# Fitting a minibinder to a toxin-antitoxin protein

The target is a cytotoxic translational repressor from a toxin-antitoxin stability system: MNKINWTSKATKQARKLDRPVRVAIVDAVEQLAEMPDCQNVKALTNHLYGYRLRVGNYRVLFDWDGSIKIVEIQEVRKRDERTY

The starting design is an 86-residue minibinder: QSSHLYFFLLRFFRRLGRLGEAAGRLASVVADVAAAGADEEARTDTVVARVDRVLRELGVSERERRRALADLRREAREFFREYRNQ

This is the structural model for those sequences.
Amino acid sequence: MNKINWTSKATKQARKLDRPVRVAIVDAVEQLAEMPDCQNVKALTNHLYGYRLRVGNYRVLFDWDGSIKIVEIQEVRKRDERTY
Amino acid sequence: QSSHLYFFLLRFFRRLGRLGEAAGRLASVVADVAAAGADEEARTDTVVARVDRVLRELGVSERERRRALADLRREAREFFREYRNQ
């Protein structure tokens, strides 16, 4: 199982969210301990970060490396309505 | 704290298009920076020196190394400042 680490940026972004949304995101992020065997995850190409986890109207941008078994949460963003 | 530096380096080499070539070197760079102690400038000097060695081994030209390392030094100073308590 992977260790989950949060960056300062992602932590600050999550703190701004309403509590029910933040709880849902934290719960979904905990499932990334099972990477690479996770639902709602896509690998990104040509992007600063390696992966995206979808949680309702939000995306969690993260990096993961199986050799060190660590997931690092980089950003928490609301989906742009134009990208539905 | 050491995972933060690992992924900082991973993103740096990915941005250069060199991550595949450098991936096996990241953990040792992190270890060398940890061995440099807590001083922000010593850590910055160490990460720059060790990444320069990796880039030389990969055949990156002196001109390209100078530019990449100048960017790295700036970014590493900010990184270590942000994570100085970890």
């Amino acid at each position: 199982m992977n260790k989950i680490n949060w960056t300062s940026k992602a932590t600050k972004q999550a703190r701004k969210l309403d509590r029910p949304v933040r709880v849902a995101i934290v719960d979904a992020v905990e499932q990334l301990a099972e990477m690479p065997d996770c639902q709602n995850v896509k690998a990104l190409t040509n992007h600063l970060y390696g992966y995206r986890l979808r949680v309702g109207n939000y995306r969690v941008l993260f990096d993961w490396d199986g050799s060190i078994k660590i997931v690092e949460i980089q950003e928490v963003r609301k989906r742009d309505e134009r990208t539905y | 704290q050491s995972s933060h530096l690992y992924f900082f380096l991973l993103r740096f080499f990915r941005r250069l298009g060199r991550l595949g070539e450098a991936a096996g070197r990241l953990a040792s760079v992190v270890a060398d920076v940890a061995a440099a102690g807590a001083d922000e400038e010593a850590r910055t000097d160490t990460v720059v020196a060790r990444v320069d060695r990796v880039l030389r081994e990969l055949g990156v030209s002196e001109r390209e190394r100078r530019r990449a390392l100048a960017d790295l030094r700036r970014e590493a100073r900010e990184f270590f400042r942000e994570y100085r308590n970890q």

The site lies largely on the target's strands, including Asn5, Asp63, Asp65, Ile70 and Glu72, with loop residues Leu48, Tyr49 and Ile68 and helical residues Ser8 and Lys12. The binder's first helix makes most of the contacts, and its fourth also reaches the target. Every structure and effect here comes from comparing computed models, not from measurement.

Each round makes one mutation in the working design, the best binder so far.

## Round 1: Phe7→Leu

Q: What's the predicted binding verdict on Phe7→Leu?

A: Unfavorable: much weaker binding. Phe7, in the binder's first helix, nestles against the target's Asp63, Trp64, Asp65, Ile68, Ile70 and Glu72. With leucine, no reliable bound structure emerges. Although also hydrophobic, leucine probably cannot cover this patch as a broad, flat ring does. Phe7 stays.

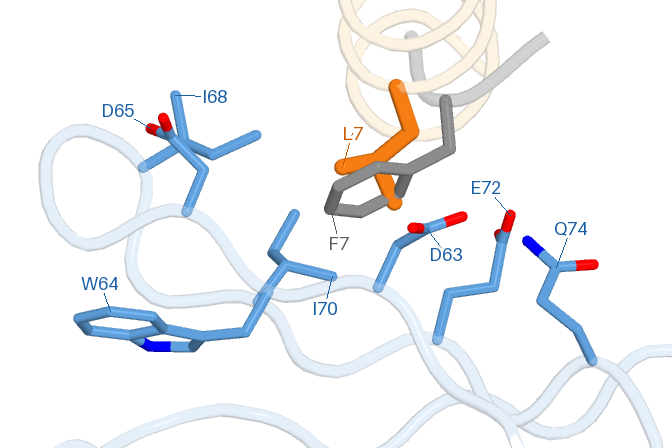
Phe7→Leu near the target's Asp63, Trp64, Asp65, Ile68, Ile70 and Glu72, with the old side chain gray, the new one orange and target residues blue. Here and below, any dashes link polar atoms that lie close in one sampled model; a bond that most other predictions lack is treated as absent in the text.

## Round 2: Ser3→Gly

Q: Does Ser3→Gly leave the binder's predicted affinity intact?

A: It does more: affinity increases. Ser3, early in the first helix, hydrogen-bonds to the target's Asn5 and rests against Ile70. Glycine only grazes those two and Glu72. The lost contacts do not explain the gain, though removing the side chain might let the helix settle more comfortably. Gly3 joins the working design.

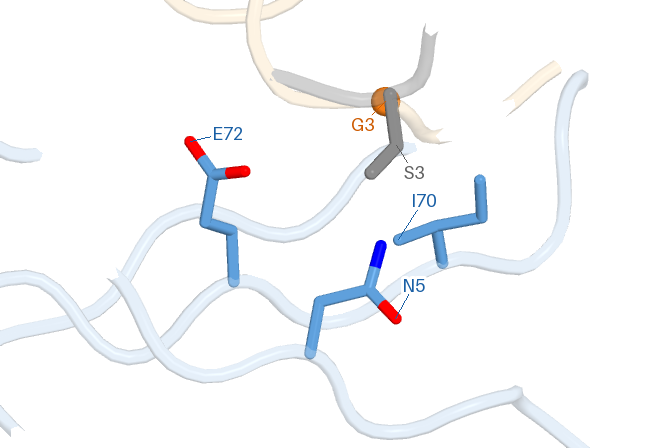
Ser3→Gly beside the target's Asn5, Ile70 and Glu72.

## Round 3: Phe7→Leu

Q: With Gly3 in place, does Phe7→Leu give better predicted affinity than the working design has?

A: No, far poorer affinity. Phe7 still lies on the same stretch of the target, from Asp63 to Glu72, and leucine again leaves the binder's placement uncertain. The same result in two backgrounds strengthens the case for the ring, which is kept.

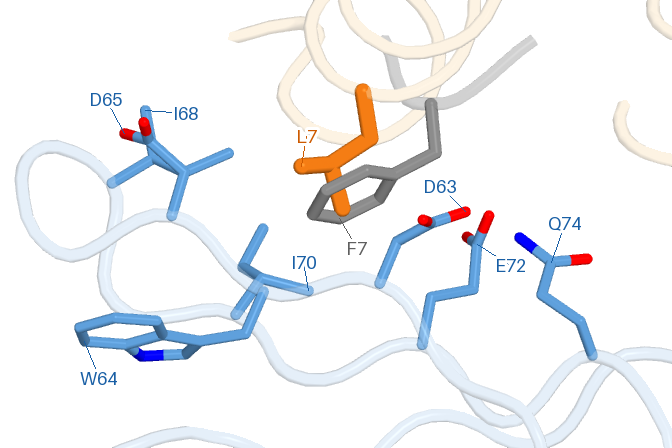
Phe7→Leu among the target's Asp63, Trp64, Asp65, Ile68, Ile70 and Glu72.

## Round 4: Arg14→Leu

Q: Is the Arg14→Leu variant predicted to bind the target more strongly?

A: No, it appears to bind far more weakly. Arg14, further along the first helix, forms a salt bridge with the target's Asp63, hydrogen-bonds to the Leu48 backbone and leans on Tyr49. Leucine offers neither the charge nor the hydrogen-bond donors, which may be why no convincing complex forms. Arg14 remains.

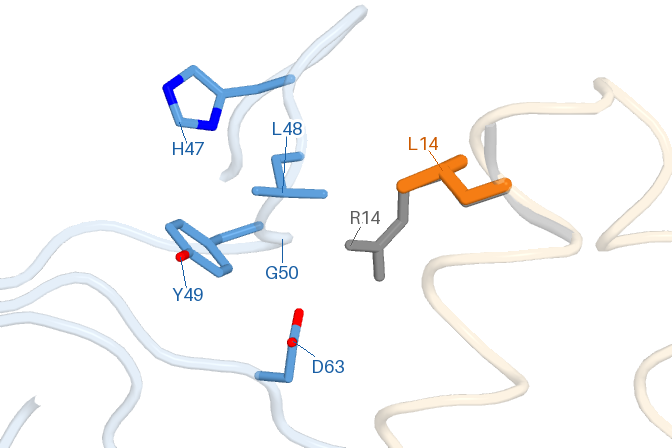
Arg14→Leu, laid onto the earlier design's pose, near the target's Leu48, Tyr49 and Asp63.

## Round 5: Arg11→Tyr

Q: How does Arg11→Tyr alter the way the binder is expected to recognise the target?

A: Recognition worsens sharply. Arg11, in the first helix, lies against the target's Leu48 and Tyr49, pairs with acidic Asp63 and Glu72, and hydrogen-bonds to Gln74. The tyrosine variant has no dependable binding mode. Lost charge or a bulky, rigid ring could be responsible, and this round cannot separate them. The mutation is dropped.

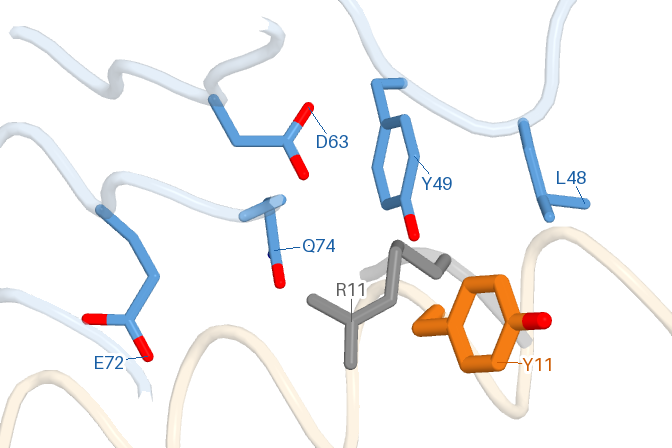
Arg11→Tyr with the target's Leu48, Tyr49, Asp63, Glu72 and Gln74.

## Round 6: Ser2→Asn

Q: What's the computed binding verdict on Ser2→Asn?

A: Indifferent: no real change. Ser2, in the loop before the binder's first helix, only brushes the target's Ile70, and asparagine makes no lasting contact. Swapping small polar residues at this fringe seems to matter little. The working design keeps serine.

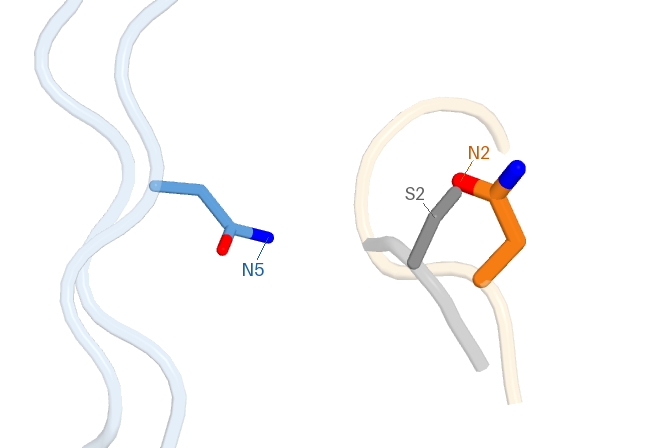
Ser2→Asn near the target's Asn5.

## Round 7: Tyr6→Ile

Q: Does Tyr6→Ile leave the predicted affinity intact?

A: No, affinity drops steeply. Tyr6, in the binder's first helix, rests on the target's Asp65 and Ile68 and hydrogen-bonds to Asp65. With isoleucine, the binder cannot be placed with confidence. A shorter aliphatic side chain probably replaces neither the ring's packing nor the hydroxyl's bond. Tyr6 is retained.

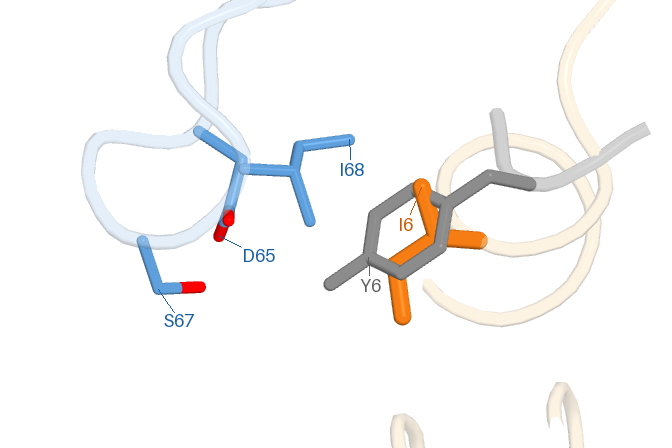
Tyr6→Ile beside the target's Asp65, Ser67 and Ile68.

## Round 8: Ala23→Lys

Q: Does Ala23→Lys give better modelled affinity than the working design has?

A: Yes, better affinity. Ala23, in the binder's second helix, makes no steady contact with the target. Lysine reaches across to form a salt bridge with the target's Asp65. Its length and positive charge likely turn an idle position into a useful one. Lys23 is carried forward with Gly3.

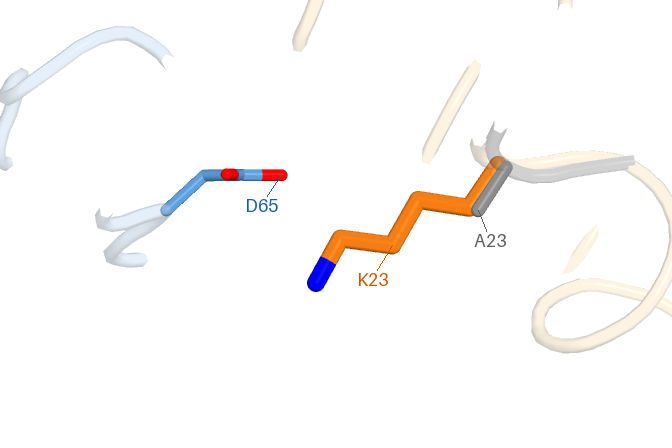
Ala23→Lys with the target's Asp65.

## Round 9: Arg11→Val

Q: Is the Arg11→Val variant predicted to bind more strongly?

A: Yes, it appears to bind much more strongly. In the working design, Arg11 touches the target's Leu48 and Tyr49, forms a salt bridge with Glu72 and hydrogen-bonds to Gln74. Valine keeps only the packing against Leu48 and Tyr49.

The charge is evidently dispensable here. A compact hydrophobic group may suit those two target residues without the cost of confining a flexible, charged chain. That points to bulk as tyrosine's problem in round 5, although Lys23 was absent then. Val11 enters the working design.

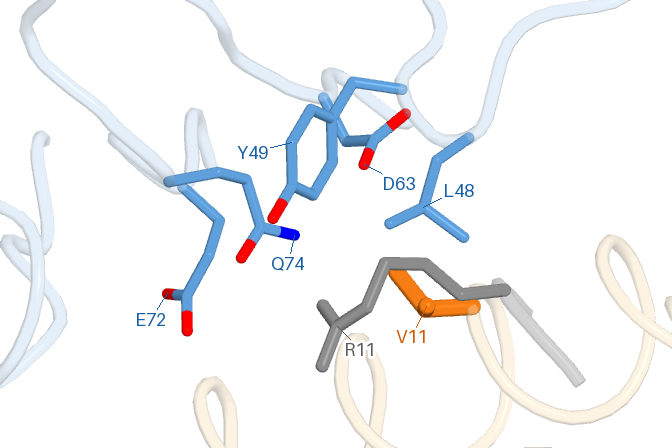
Arg11→Val with the target's Leu48, Tyr49, Asp63, Glu72 and Gln74.

## Round 10: Tyr6→Met

Q: How does Tyr6→Met alter predicted recognition of the target?

A: Recognition worsens greatly. Tyr6 still packs against the target's Asp65 and Ile68 and bonds to Asp65, whereas methionine yields no trustworthy complex. It reaches further than isoleucine but also lacks a ring and hydroxyl, so hydrophobic length alone seems insufficient. Tyr6 stays.

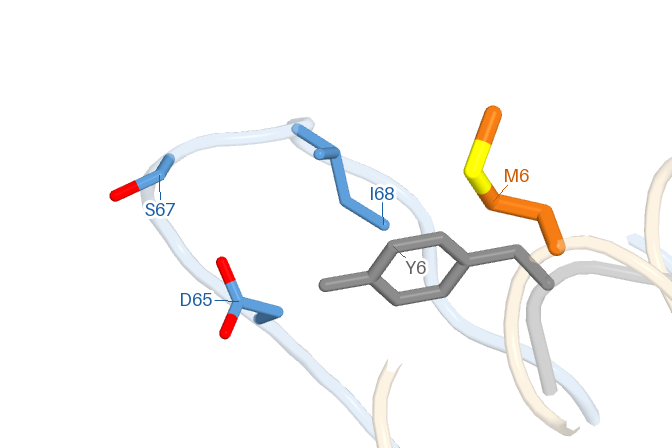
Tyr6→Met beside the target's Asp65, Ser67 and Ile68.

## Round 11: Arg14→Ile

Q: What's the predicted binding verdict on Arg14→Ile?

A: Unfavorable: far weaker binding. Arg14 lies along the target's Leu48 and Tyr49, bonding to the Leu48 backbone and pairing with Asp63. Isoleucine, like leucine, leaves the binding mode unresolved. Unlike position 11, this spot seems to depend on arginine's polar tip, so Arg14 is kept.

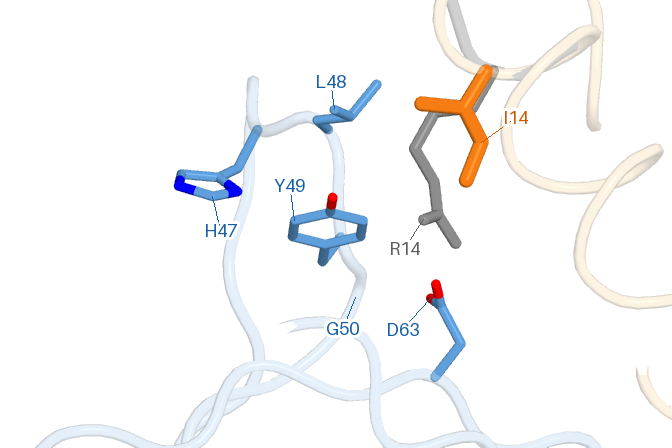
Arg14→Ile, laid onto the earlier design's pose, near the target's Leu48, Tyr49 and Asp63.

## Round 12: His4→Trp

Q: Does His4→Trp leave the computed affinity intact?

A: No, affinity falls a long way. His4, in the binder's first helix, sits against the target's Asn5 and Glu72 and hydrogen-bonds to Glu72. No credible bound arrangement appears with tryptophan, whose double ring may be too large for this space. His4 remains.

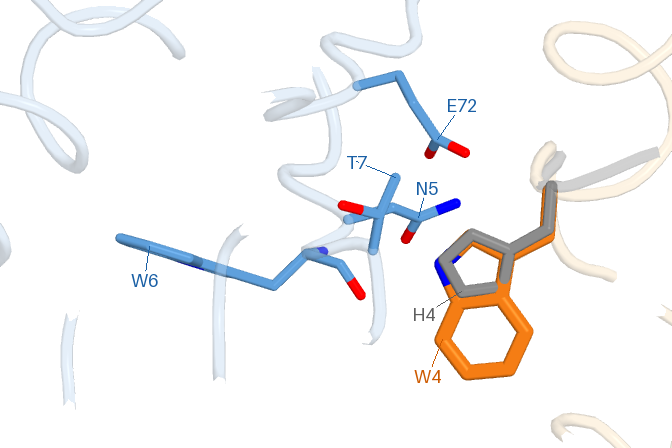
His4→Trp near the target's Asn5, Trp6, Thr7 and Glu72.

## Round 13: His4→Tyr

Q: Does His4→Tyr give better predicted affinity than the working design has?

A: No, about equal affinity. Tyrosine gives up histidine's bond to the target's Glu72, instead touching Asn5 and Trp6 and hydrogen-bonding to the Trp6 backbone. Elsewhere, the binder's Glu82 loses its salt bridge with the target's Lys12. Gains and losses may cancel. A single polar ring seems to fit here, but the working design keeps His4.

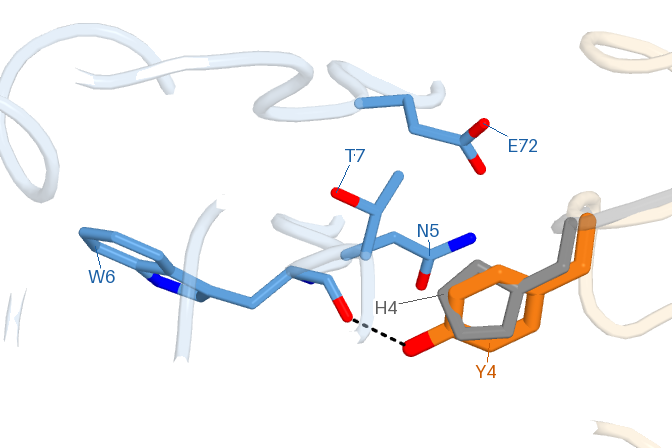
His4→Tyr near the target's Asn5, Trp6, Thr7 and Glu72.

## Round 14: Glu82→Trp

Q: Is the Glu82→Trp variant predicted to bind more strongly?

A: No, it appears to bind much more weakly. Glu82, in the binder's fourth helix, touches and hydrogen-bonds to the target's Ser8 and forms a salt bridge with Lys12. Tryptophan lies against both but makes neither bond. Bulk seems a poor substitute for polar pairing here, and Glu82 stays.

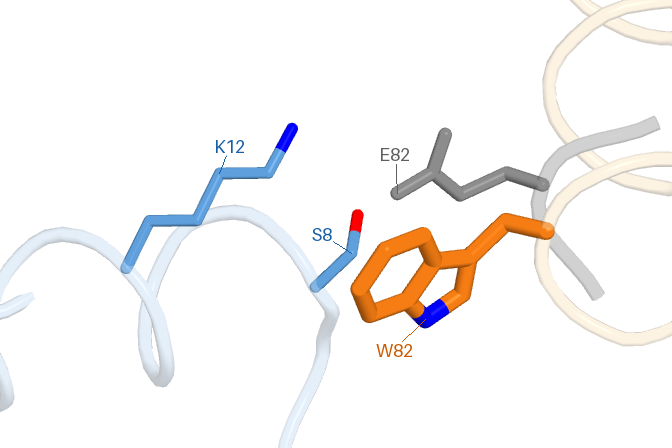
Glu82→Trp with the target's Ser8 and Lys12.

## Round 15: Glu82→Lys

Q: How does Glu82→Lys alter modelled recognition of the target?

A: Recognition worsens, though less than with tryptophan. Lysine still touches the target's Ser8 but loses the hydrogen bond and the salt bridge to Lys12. Both replacements remove an acid facing a positive charge, a likely shared cause. The contacts do not explain why reversing the charge costs less. Glu82 is retained.

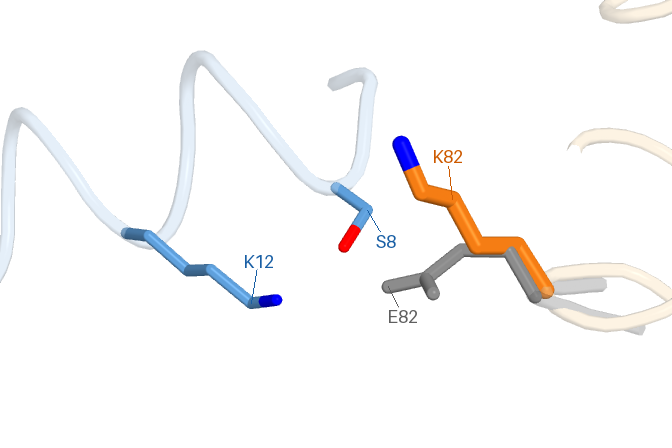
Glu82→Lys with the target's Ser8 and Lys12.

## Round 16: Tyr83→Met

Q: What's the predicted binding verdict on Tyr83→Met?

A: Unfavorable: weaker binding. Tyr83, in the binder's fourth helix, hydrogen-bonds to the backbone of the target's Ser8. Methionine makes no stable contact, and the binder's Glu82 stops packing against Ser8. The tyrosine may therefore help position its neighbour too. The mutation is set aside.

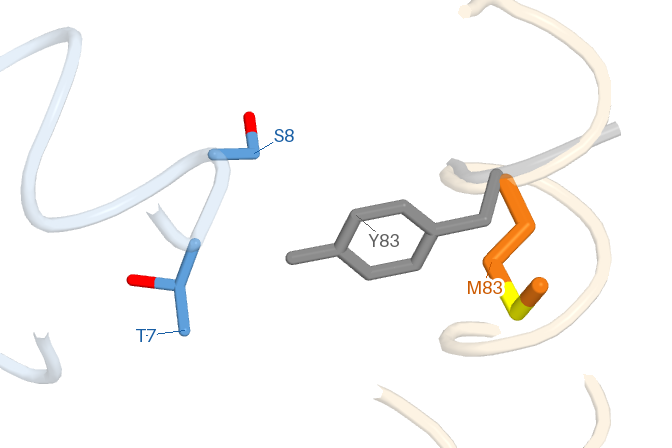
Tyr83→Met near the target's Thr7 and Ser8.

## Round 17: Tyr6→Pro

Q: Does Tyr6→Pro leave the expected affinity intact?

A: No, affinity drops heavily. Tyr6's hold on the target's Asp65 and Ile68 gives way to an uncertain complex. Proline can distort a helix, but isoleucine and methionine also lose badly, so the missing ring and hydroxyl may be explanation enough. Tyr6 stays.

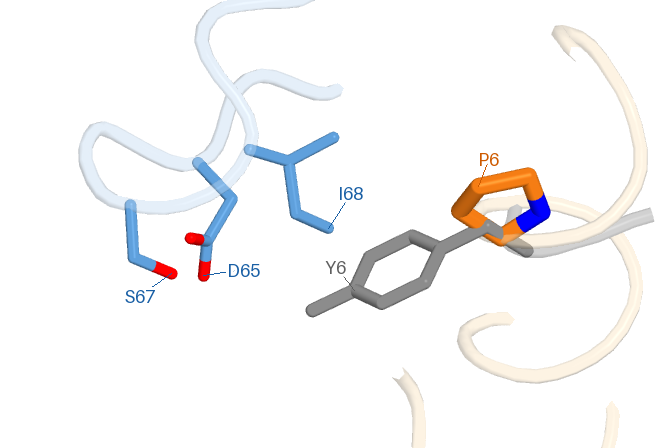
Tyr6→Pro beside the target's Asp65, Ser67 and Ile68.

## Round 18: Tyr83→Thr

Q: Does Tyr83→Thr give better predicted affinity than the working design has?

A: No, far poorer affinity. Tyrosine's bond to the target's Ser8 backbone disappears, and threonine makes no lasting contact, probably because its hydroxyl cannot reach. The binder's Glu82 also loses its contacts with the target's Ser8 and Lys12, a wider disruption that may explain why threonine costs more than methionine. Tyr83 is kept.

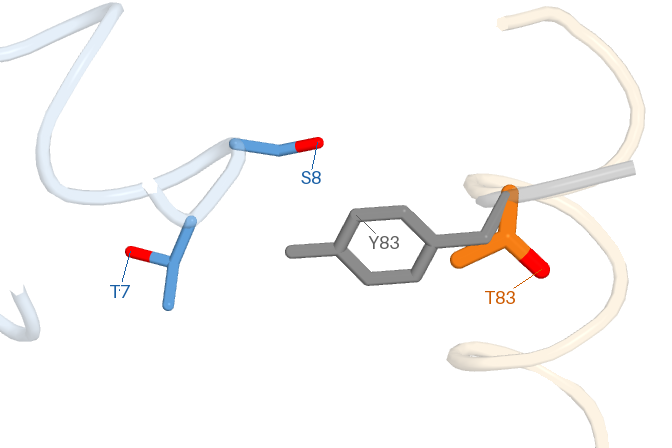
Tyr83→Thr near the target's Thr7 and Ser8.

## What this target wants

The best design overall is that of round 9, combining Ser3→Gly, Ala23→Lys and Arg11→Val: QSGHLYFFLLVFFRRLGRLGEAKGRLASVVADVAAAGADEEARTDTVVARVDRVLRELGVSERERRRALADLRREAREFFREYRNQ

It has a confidently modelled interface and is predicted to bind much more strongly than the starting design.

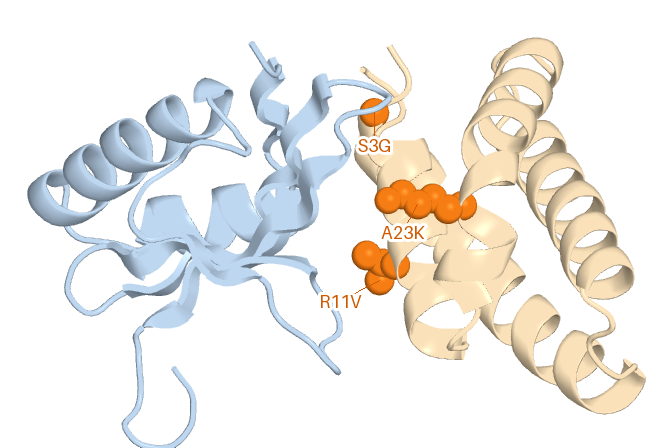
The final complex, with the target pale blue, the binder pale orange and side chains that differ from the start as orange spheres.

The predictions favor three anchors on the binder's first helix: Phe7 spread over the target's Asp63 to Glu72 patch, Tyr6 bonding to the target's Asp65, and Arg14 engaging the target's Asp63 and Leu48 backbone. They also favor glycine at binder position 3, histidine or tyrosine at 4, and compact, hydrophobic valine at 11, against the target's Leu48 and Tyr49.

Beyond that helix, the models prefer complementary charges, with the binder's Lys23 facing the target's Asp65 and its Glu82 facing the target's Lys12. The binder's Tyr83 supplies a long-reaching hydroxyl for the target's Ser8 backbone.

The predictions argue against aliphatic replacements for the three anchors, tryptophan at 4, tyrosine at 11, and giving up the acid at 82 or the tyrosine at 83.